The target is a DUF4351 domain-containing protein from the cyanobacterial family Aphanizomenonaceae, and the sequence used here may be just one domain of it. The binder is a nanobody (VHH) of 121 residues.

Target sequence: MRLAPLYQQDRELAVQEGKIEGKIEGKIEGELLLITRMLNHRFGSISATIAQELQNLSVDQLEALAVELLDFTTVEDLQTWLNQQRQ

Starting nanobody: QVQLQESGGGLVQPGGSLRLSCAASGRTSSIVKMSWFRQAPGKEREFVATAYGLEGLTFYADSVQGRFTVSRDNAKNTVYLQMNSLKPEDTAVYYCAIAPYYGASEDDYYWGQGTQVTVSS

Predicted starting complex, target first:
Amino acid sequence: MRLAPLYQQDRELAVQEGKIEGKIEGKIEGELLLITRMLNHRFGSISATIAQELQNLSVDQLEALAVELLDFTTVEDLQTWLNQQRQ
Amino acid sequence: QVQLQESGGGLVQPGGSLRLSCAASGRTSSIVKMSWFRQAPGKEREFVATAYGLEGLTFYADSVQGRFTVSRDNAKNTVYLQMNSLKPEDTAVYYCAIAPYYGASEDDYYWGQGTQVTVSS
């Protein structure tokens, strides 16, 4: 019987899951903060409605937005892009 | 389970200031964001401000932008709302709320009991 190795493996997996969750959470908040600052700088203030939509974006969507925003000229471009993210 | 305790409400004249506090206790390991909502008599509850764990990551309703400042002390699991340039339309019961995970709807939030703010001459 190898019960001690199985218990130790379960503990190690739980620690790794905690580290992964912490990295994901930090990345989401860091990217959301950066994107929000860039948009406010570019367009002045953004509406609370737009800010709410930004808070629902995934990491992949936030990263895509960071690239796409280089090509936006008006806040309507941002709204159009956000609408396309809703499936 | 998480308990929320608001404080700092009161009566103030237009143009005045108040500072609200809300301390979270209990199982606080899964607090994503701490938010303020308000409800005036006969109206639906509305969002006021929110603070995430990352310092500076804050959001405001358009009606309070520039007048209210939300801040958070992560070590104390406490959120604050500094309310300046208060107007009669800011009169409401103010509620503290926390989101327990990213993407939580308001139905999944934990809510405080509320503190009354009254702005009148």

The site is mostly helical. One stretch of the target presents the acidic Glu25 and Glu29 beside Ile28, Gly30, Leu32, Leu33 and Thr36. Another supplies Ala48, Ala51, Gln55 and Asn56, with Ser47, Leu57 and Ser58 in adjoining loops. Numbering is sequential along each chain and follows no antibody scheme. Every structure and every verdict on binding comes from computation, with nothing measured.

The starting nanobody meets this site largely through its CDR2 loop, using Tyr52, Leu54, Leu57 and Phe59. Its Lys33 in CDR1 hydrogen-bonds to the target's Gln55, and its framework Asp62 to the backbone of the target's Ala48. Its Tyr102 in CDR3 lies against the target's Glu25, Ile28 and Glu29. Each variant makes one change to the running best, initially this starting design, and is compared with it.

## Gly56Arg

Problem: How does the nanobody fare with Gly56Arg, which puts a long, positive side chain into CDR2?

Solution: The calculation strongly disfavors it. The glycine only grazes the target's Leu33, yet with arginine there is no reliable model of the complex. So light a contact does not explain the loss. The loop may need glycine's small size or its unusual backbone freedom. The starting design remains the running best.

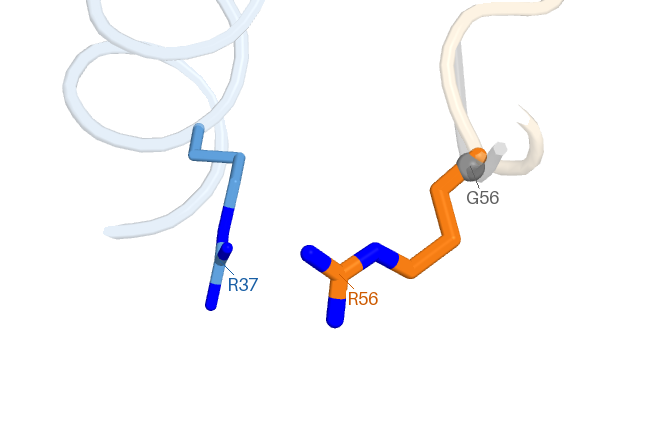
Gly56Arg near the target's Arg37, with the old side chain in gray, the new one in orange and target residues in blue. Only one of the repeated predictions is pictured each time, with dashes for its possible hydrogen bonds; only those that persist from model to model count as bonds in the text.

## Tyr52Thr

Problem: What happens when Tyr52Thr swaps an aromatic ring in CDR2 for a short side chain that still carries a hydroxyl?

Solution: This variant is heavily disfavored and is set aside. The tyrosine rests against the target's Glu29, Leu32 and Gln55 and hydrogen-bonds to Gln55, linking both stretches of the site. Threonine yields no dependable pose, probably because it is too short to span that surface.

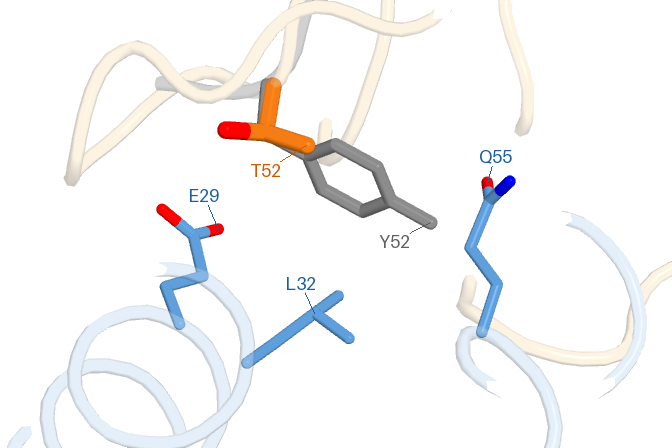
Tyr52Thr laid onto the earlier design's pose, with the target's Glu29, Leu32 and Gln55.

## Gly53Lys

Problem: What does Gly53Lys, adding a flexible, positive side chain to CDR2, do to the design?

Solution: The change is favored by the calculation. Where the glycine just brushes the target's Glu29, the lysine forms a salt bridge with Glu25 and hydrogen-bonds to Glu29 through its own backbone. A positive charge complements this acidic patch, which is the likely source of the gain. Lys53 is carried forward in the new running best.

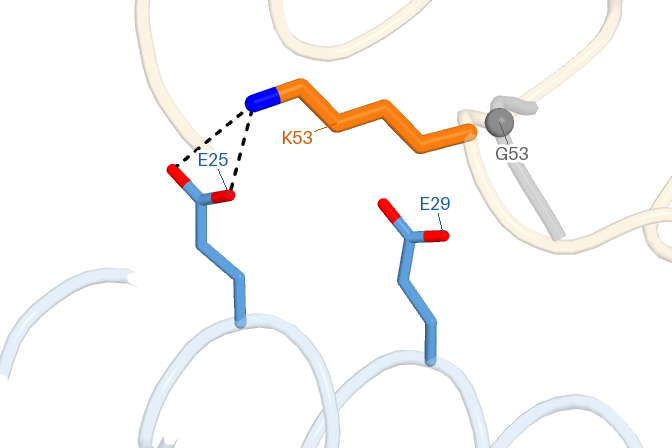
Gly53Lys with the target's Glu25 and Glu29.

## Gly103Arg

Problem: How does the design respond to Gly103Arg in CDR3?

Solution: The calculation favors this variant. The glycine hardly reaches the target's Asn56, whereas the arginine packs against it. No salt bridge appears, so the benefit may come from a long side chain covering more of the site's polar edge. The running best now carries both Lys53 and Arg103.

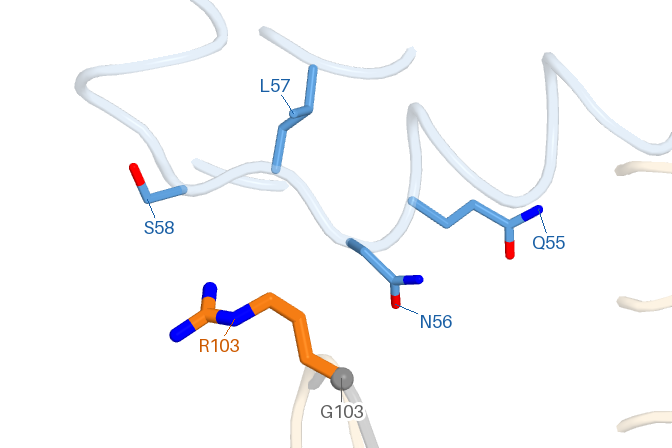
Gly103Arg with the target's Gln55, Asn56, Leu57 and Ser58.

## Phe59Tyr

Problem: What follows from Phe59Tyr, which adds a hydroxyl to a CDR2 ring?

Solution: Modest as the change is, it is strongly disfavored, and Phe59 stays. In the running best, the phenylalanine nestles among the target's Leu32, Thr36, Ala51 and Gln55. With tyrosine, the model finds no convincing placement for the nanobody. This largely nonpolar spot may offer the hydroxyl neither room nor a partner.

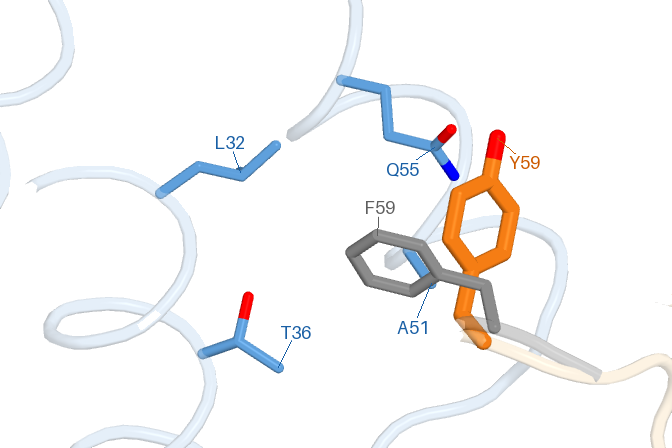
Phe59Tyr laid onto the earlier design's pose, with the target's Leu32, Thr36, Ala51 and Gln55.

## Phe59Trp

Problem: How does Phe59Trp, with its larger double ring, compare?

Solution: It too is disfavored by a wide margin and is dropped. The phenylalanine's fit against the target's Leu32, Thr36, Ala51 and Gln55 gives way to an uncertain pose. Tyrosine and tryptophan each add bulk and a polar group, suggesting that this spot suits a purely nonpolar ring no larger than phenylalanine's.

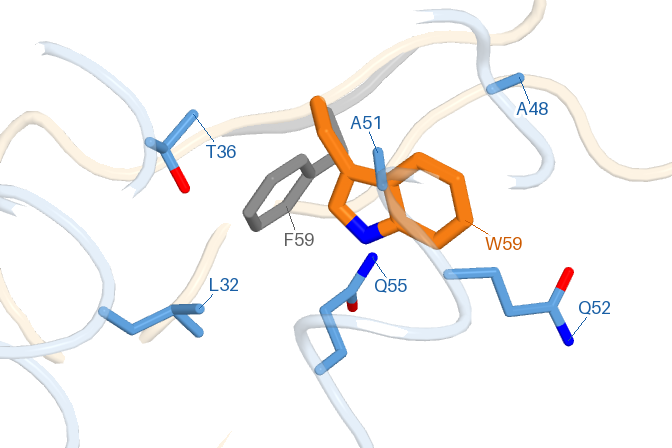
Phe59Trp laid onto the earlier design's pose, with the target's Leu32, Thr36, Ala48, Ala51, Gln52 and Gln55.

## Tyr52Thr alongside Lys53 and Arg103

Problem: What does Tyr52Thr do now that the nanobody carries Lys53 and Arg103?

Solution: Once again the calculation strongly disfavors it. The tyrosine still covers the target's Glu29, Leu32 and Gln55 and bonds to Gln55, while threonine still gives no reliable complex. The added side chains apparently cannot make up for the missing ring, so Tyr52 stays.

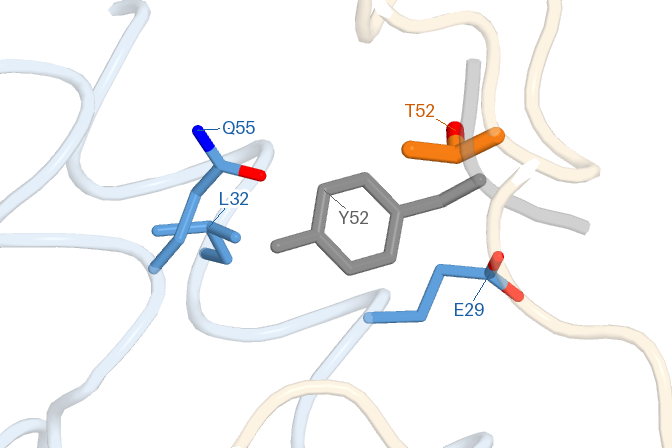
Tyr52Thr with the target's Glu29, Leu32 and Gln55.

## Leu54Arg

Problem: What is the effect of Leu54Arg, which trades a nonpolar CDR2 side chain for a positive one?

Solution: The variant is sharply disfavored and goes no further. The leucine lies against the target's Glu29 and Leu33, and its backbone hydrogen-bonds to Glu29. With arginine, no trustworthy pose emerges. Despite the nearby acid, this position seems to call for compact, nonpolar packing, so a charge that helps at one position need not help at the next.

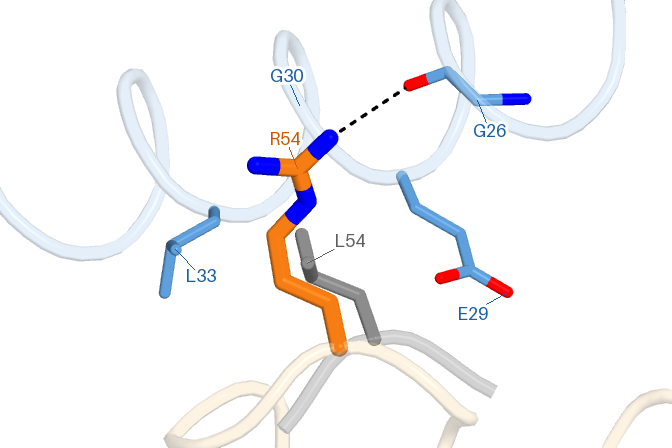
Leu54Arg with the target's Gly26, Glu29, Gly30 and Leu33.

## Glu55Leu

Problem: How does Glu55Leu, replacing an acid in CDR2 with a nonpolar residue, turn out?

Solution: The calculation comes out heavily against it, and Glu55 is retained. The glutamate makes only glancing contact with the target's Leu33, and the leucine variant cannot be placed with confidence. The contacts leave this unexplained, though a polar residue may help the loop keep its shape.

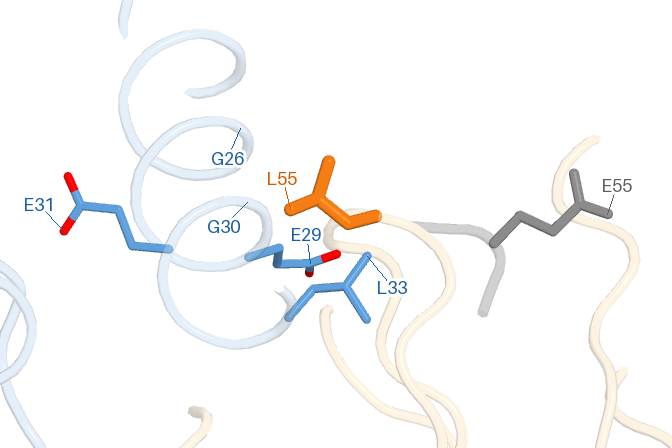
Glu55Leu laid onto the earlier design's pose, with the target's Gly26, Glu29, Gly30, Glu31 and Leu33.

## Tyr52His

Problem: What comes of Tyr52His, which offers a smaller, more polar ring in CDR2?

Solution: It is strongly disfavored, leaving the running best unchanged. Histidine keeps the hydrogen bond to the target's Gln55 but loses the tyrosine's packing against Glu29, Leu32 and Gln55. Elsewhere, the nanobody's Lys33 loses its bond to Gln55, and its Lys53 and Tyr102 stop packing against the target's Glu25. Its Arg103 gains contact with the target's Ser58. The hydrogen bond alone is evidently not enough, and the larger ring may help seat the neighboring loops.

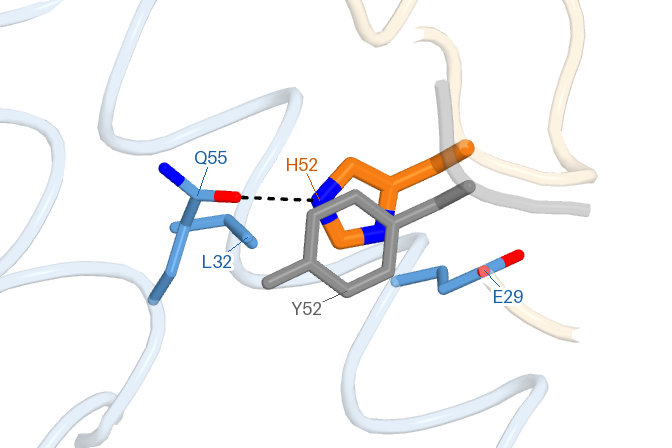
Tyr52His with the target's Glu29, Leu32 and Gln55.

## Gly56Ser

Problem: How does a small side chain fare at position 56 of CDR2, as in Gly56Ser?

Solution: Serine is also heavily disfavored, so the glycine stays. Its faint contact with the target's Leu33 is replaced by no dependable pose at all. Since serine and arginine both do poorly, a need for glycine's backbone flexibility is plausible, although the contacts cannot confirm it.

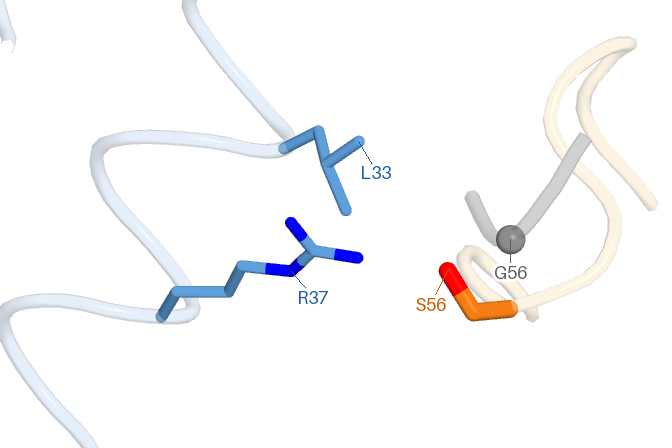
Gly56Ser with the target's Leu33 and Arg37.

## Leu57Gly

Problem: What happens when Leu57Gly removes a side chain from the nanobody's CDR2?

Solution: The calculation disfavors this by a large margin, and the leucine is kept. It packs against the target's Glu29, Leu32 and Leu33, while the glycine variant has no credible pose. Removing it probably uncovers the target's nonpolar patch and may also loosen the loop.

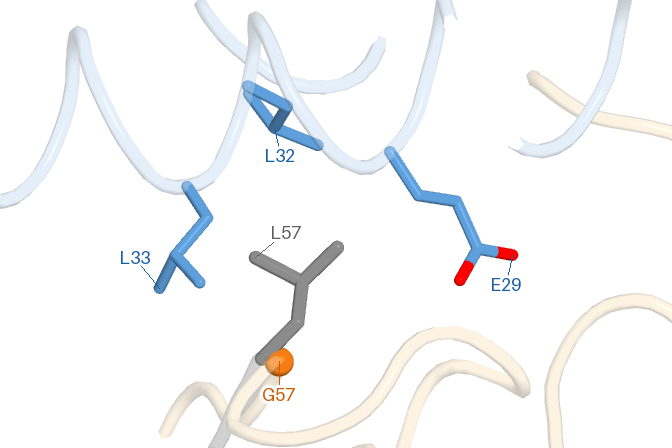
Leu57Gly laid onto the earlier design's pose, with the target's Glu29, Leu32 and Leu33.

## Lys53Arg

Problem: Does it matter which positive residue occupies position 53 of CDR2, as Lys53Arg tests?

Solution: It does: arginine is disfavored by the calculation, though less severely than the other rejected changes so far. Lysine packs against the target's Glu25, forms a salt bridge with it and makes a backbone hydrogen bond to Glu29. Arginine forms salt bridges with both Glu25 and Glu29 but gives up that packing and backbone bond.

The nanobody's Arg103 also gains hydrogen bonds to the backbone of the target's Asn56 and Leu57. However, its Lys33 loses the bond to the target's Gln55, and its Tyr52 comes off Leu32. The bulkier charged group may shift the nanobody enough to cost more centrally than it gains at the edges. Lys53 stays.

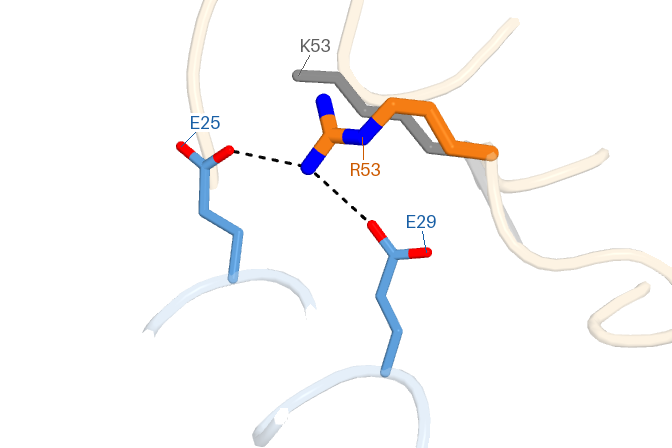
Lys53Arg with the target's Glu25 and Glu29.

## Tyr52Asn

Problem: How does the design fare with an amide in CDR2, introduced by Tyr52Asn?

Solution: This change is strongly disfavored and is discarded. Tyrosine's packing on the target's Glu29, Leu32 and Gln55 and its bond to Gln55 give way to an unreliable pose. Threonine, histidine and asparagine can all hydrogen-bond, so what they lack is probably tyrosine's reach and broad ring surface.

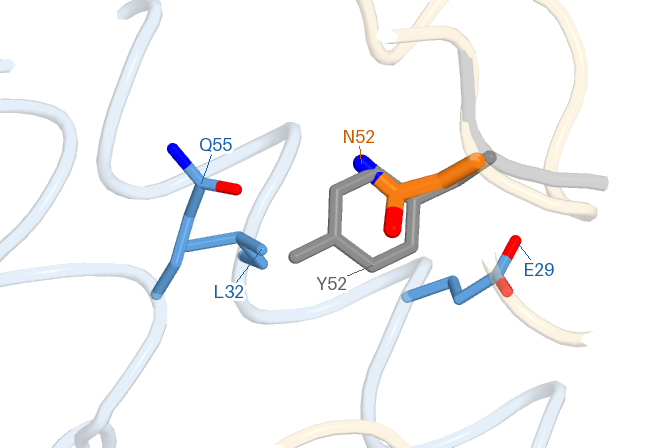
Tyr52Asn laid onto the earlier design's pose, with the target's Glu29, Leu32 and Gln55.

## Leu54Glu

Problem: What does a negative charge in CDR2 do, as in Leu54Glu?

Solution: The calculation heavily disfavors it, and Leu54 remains. The nanobody adopts a different pose, with the glutamate against the target's Val59 instead of Glu29 and Leu33, and without the backbone bond to Glu29. Repulsion from Glu29 may contribute, but arginine does poorly too, so losing leucine's nonpolar fit is the likelier common cause.

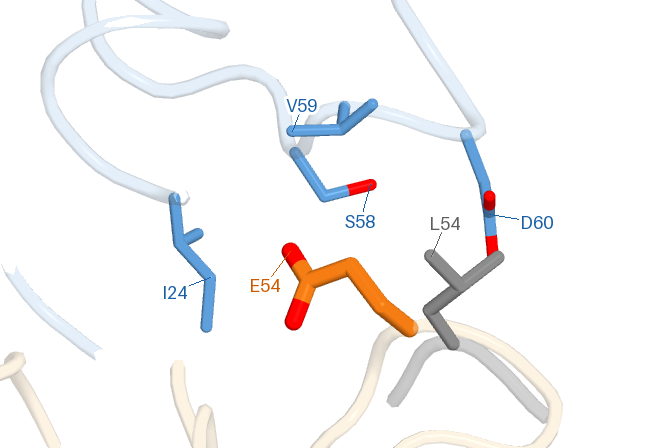
Leu54Glu with the earlier nanobody laid onto the new pose, showing the target's Ile24, Ser58, Val59 and Asp60.

## Leu54Tyr

Problem: What about an aromatic ring at the same CDR2 position, as in Leu54Tyr?

Solution: It is strongly disfavored and is not kept. The pose changes here as well. In place of leucine's contacts with the target's Glu29 and Leu33, the tyrosine packs against Ile24, Lys27 and Val59 and hydrogen-bonds to Lys27. These contacts belong to another, less favored arrangement. All the replacements tried here are longer and more polar than leucine, which suggests that its size and nonpolar character suit the original spot.

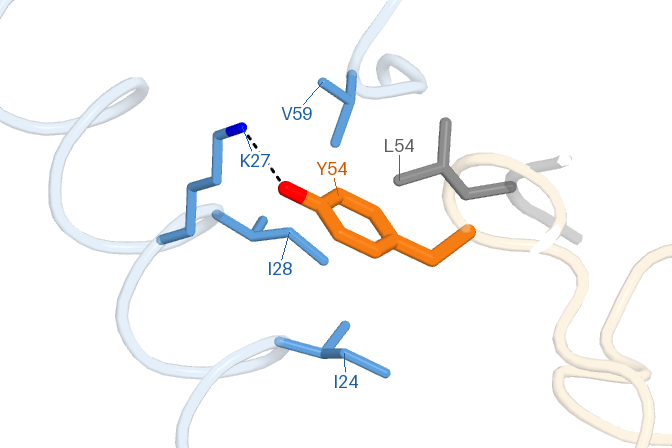
Leu54Tyr with the earlier nanobody laid onto the new pose, showing the target's Ile24, Lys27, Ile28 and Val59.

## The resulting design

The best design overall carries Gly53Lys and Gly103Arg. The calculation strongly favors it over the start, and its predicted interface is moderately confident.

Final nanobody: QVQLQESGGGLVQPGGSLRLSCAASGRTSSIVKMSWFRQAPGKEREFVATAYKLEGLTFYADSVQGRFTVSRDNAKNTVYLQMNSLKPEDTAVYYCAIAPYYRASEDDYYWGQGTQVTVSS

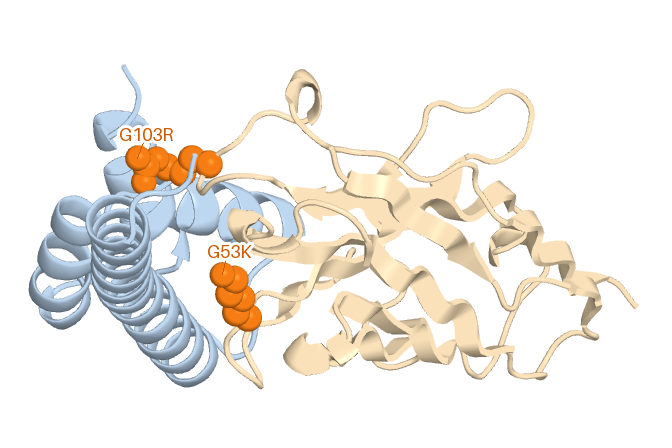
The whole final complex, with the target in pale blue, the nanobody in pale orange and the side chains that differ from the start as orange spheres.

## What this target wants

The predictions favor a closely fitted CDR2 over the target's Glu29, Leu32, Leu33 and Gln55. On the nanobody, that means a large hydrogen-bonding ring at Tyr52, compact nonpolar side chains at Leu54 and Leu57, and a plain aromatic ring at Phe59. The nanobody's Lys33, Asp62 and Tyr102 also contribute contacts, though no variant tests them.

The computed gains come from giving side chains to glycines at the edge of this core: lysine at 53 to pair with the target's Glu25, and arginine at 103 to pack against its Asn56. Not every lightly engaged position is free, since the predictions favor keeping the nanobody's Glu55 and Gly56.

They argue against shrinking the nanobody's residues 52 or 57, putting longer or more polar groups at 54 or 59, and replacing Lys53 with arginine. Extra salt bridges or hydrogen bonds are not favored when they come at the cost of the central packing.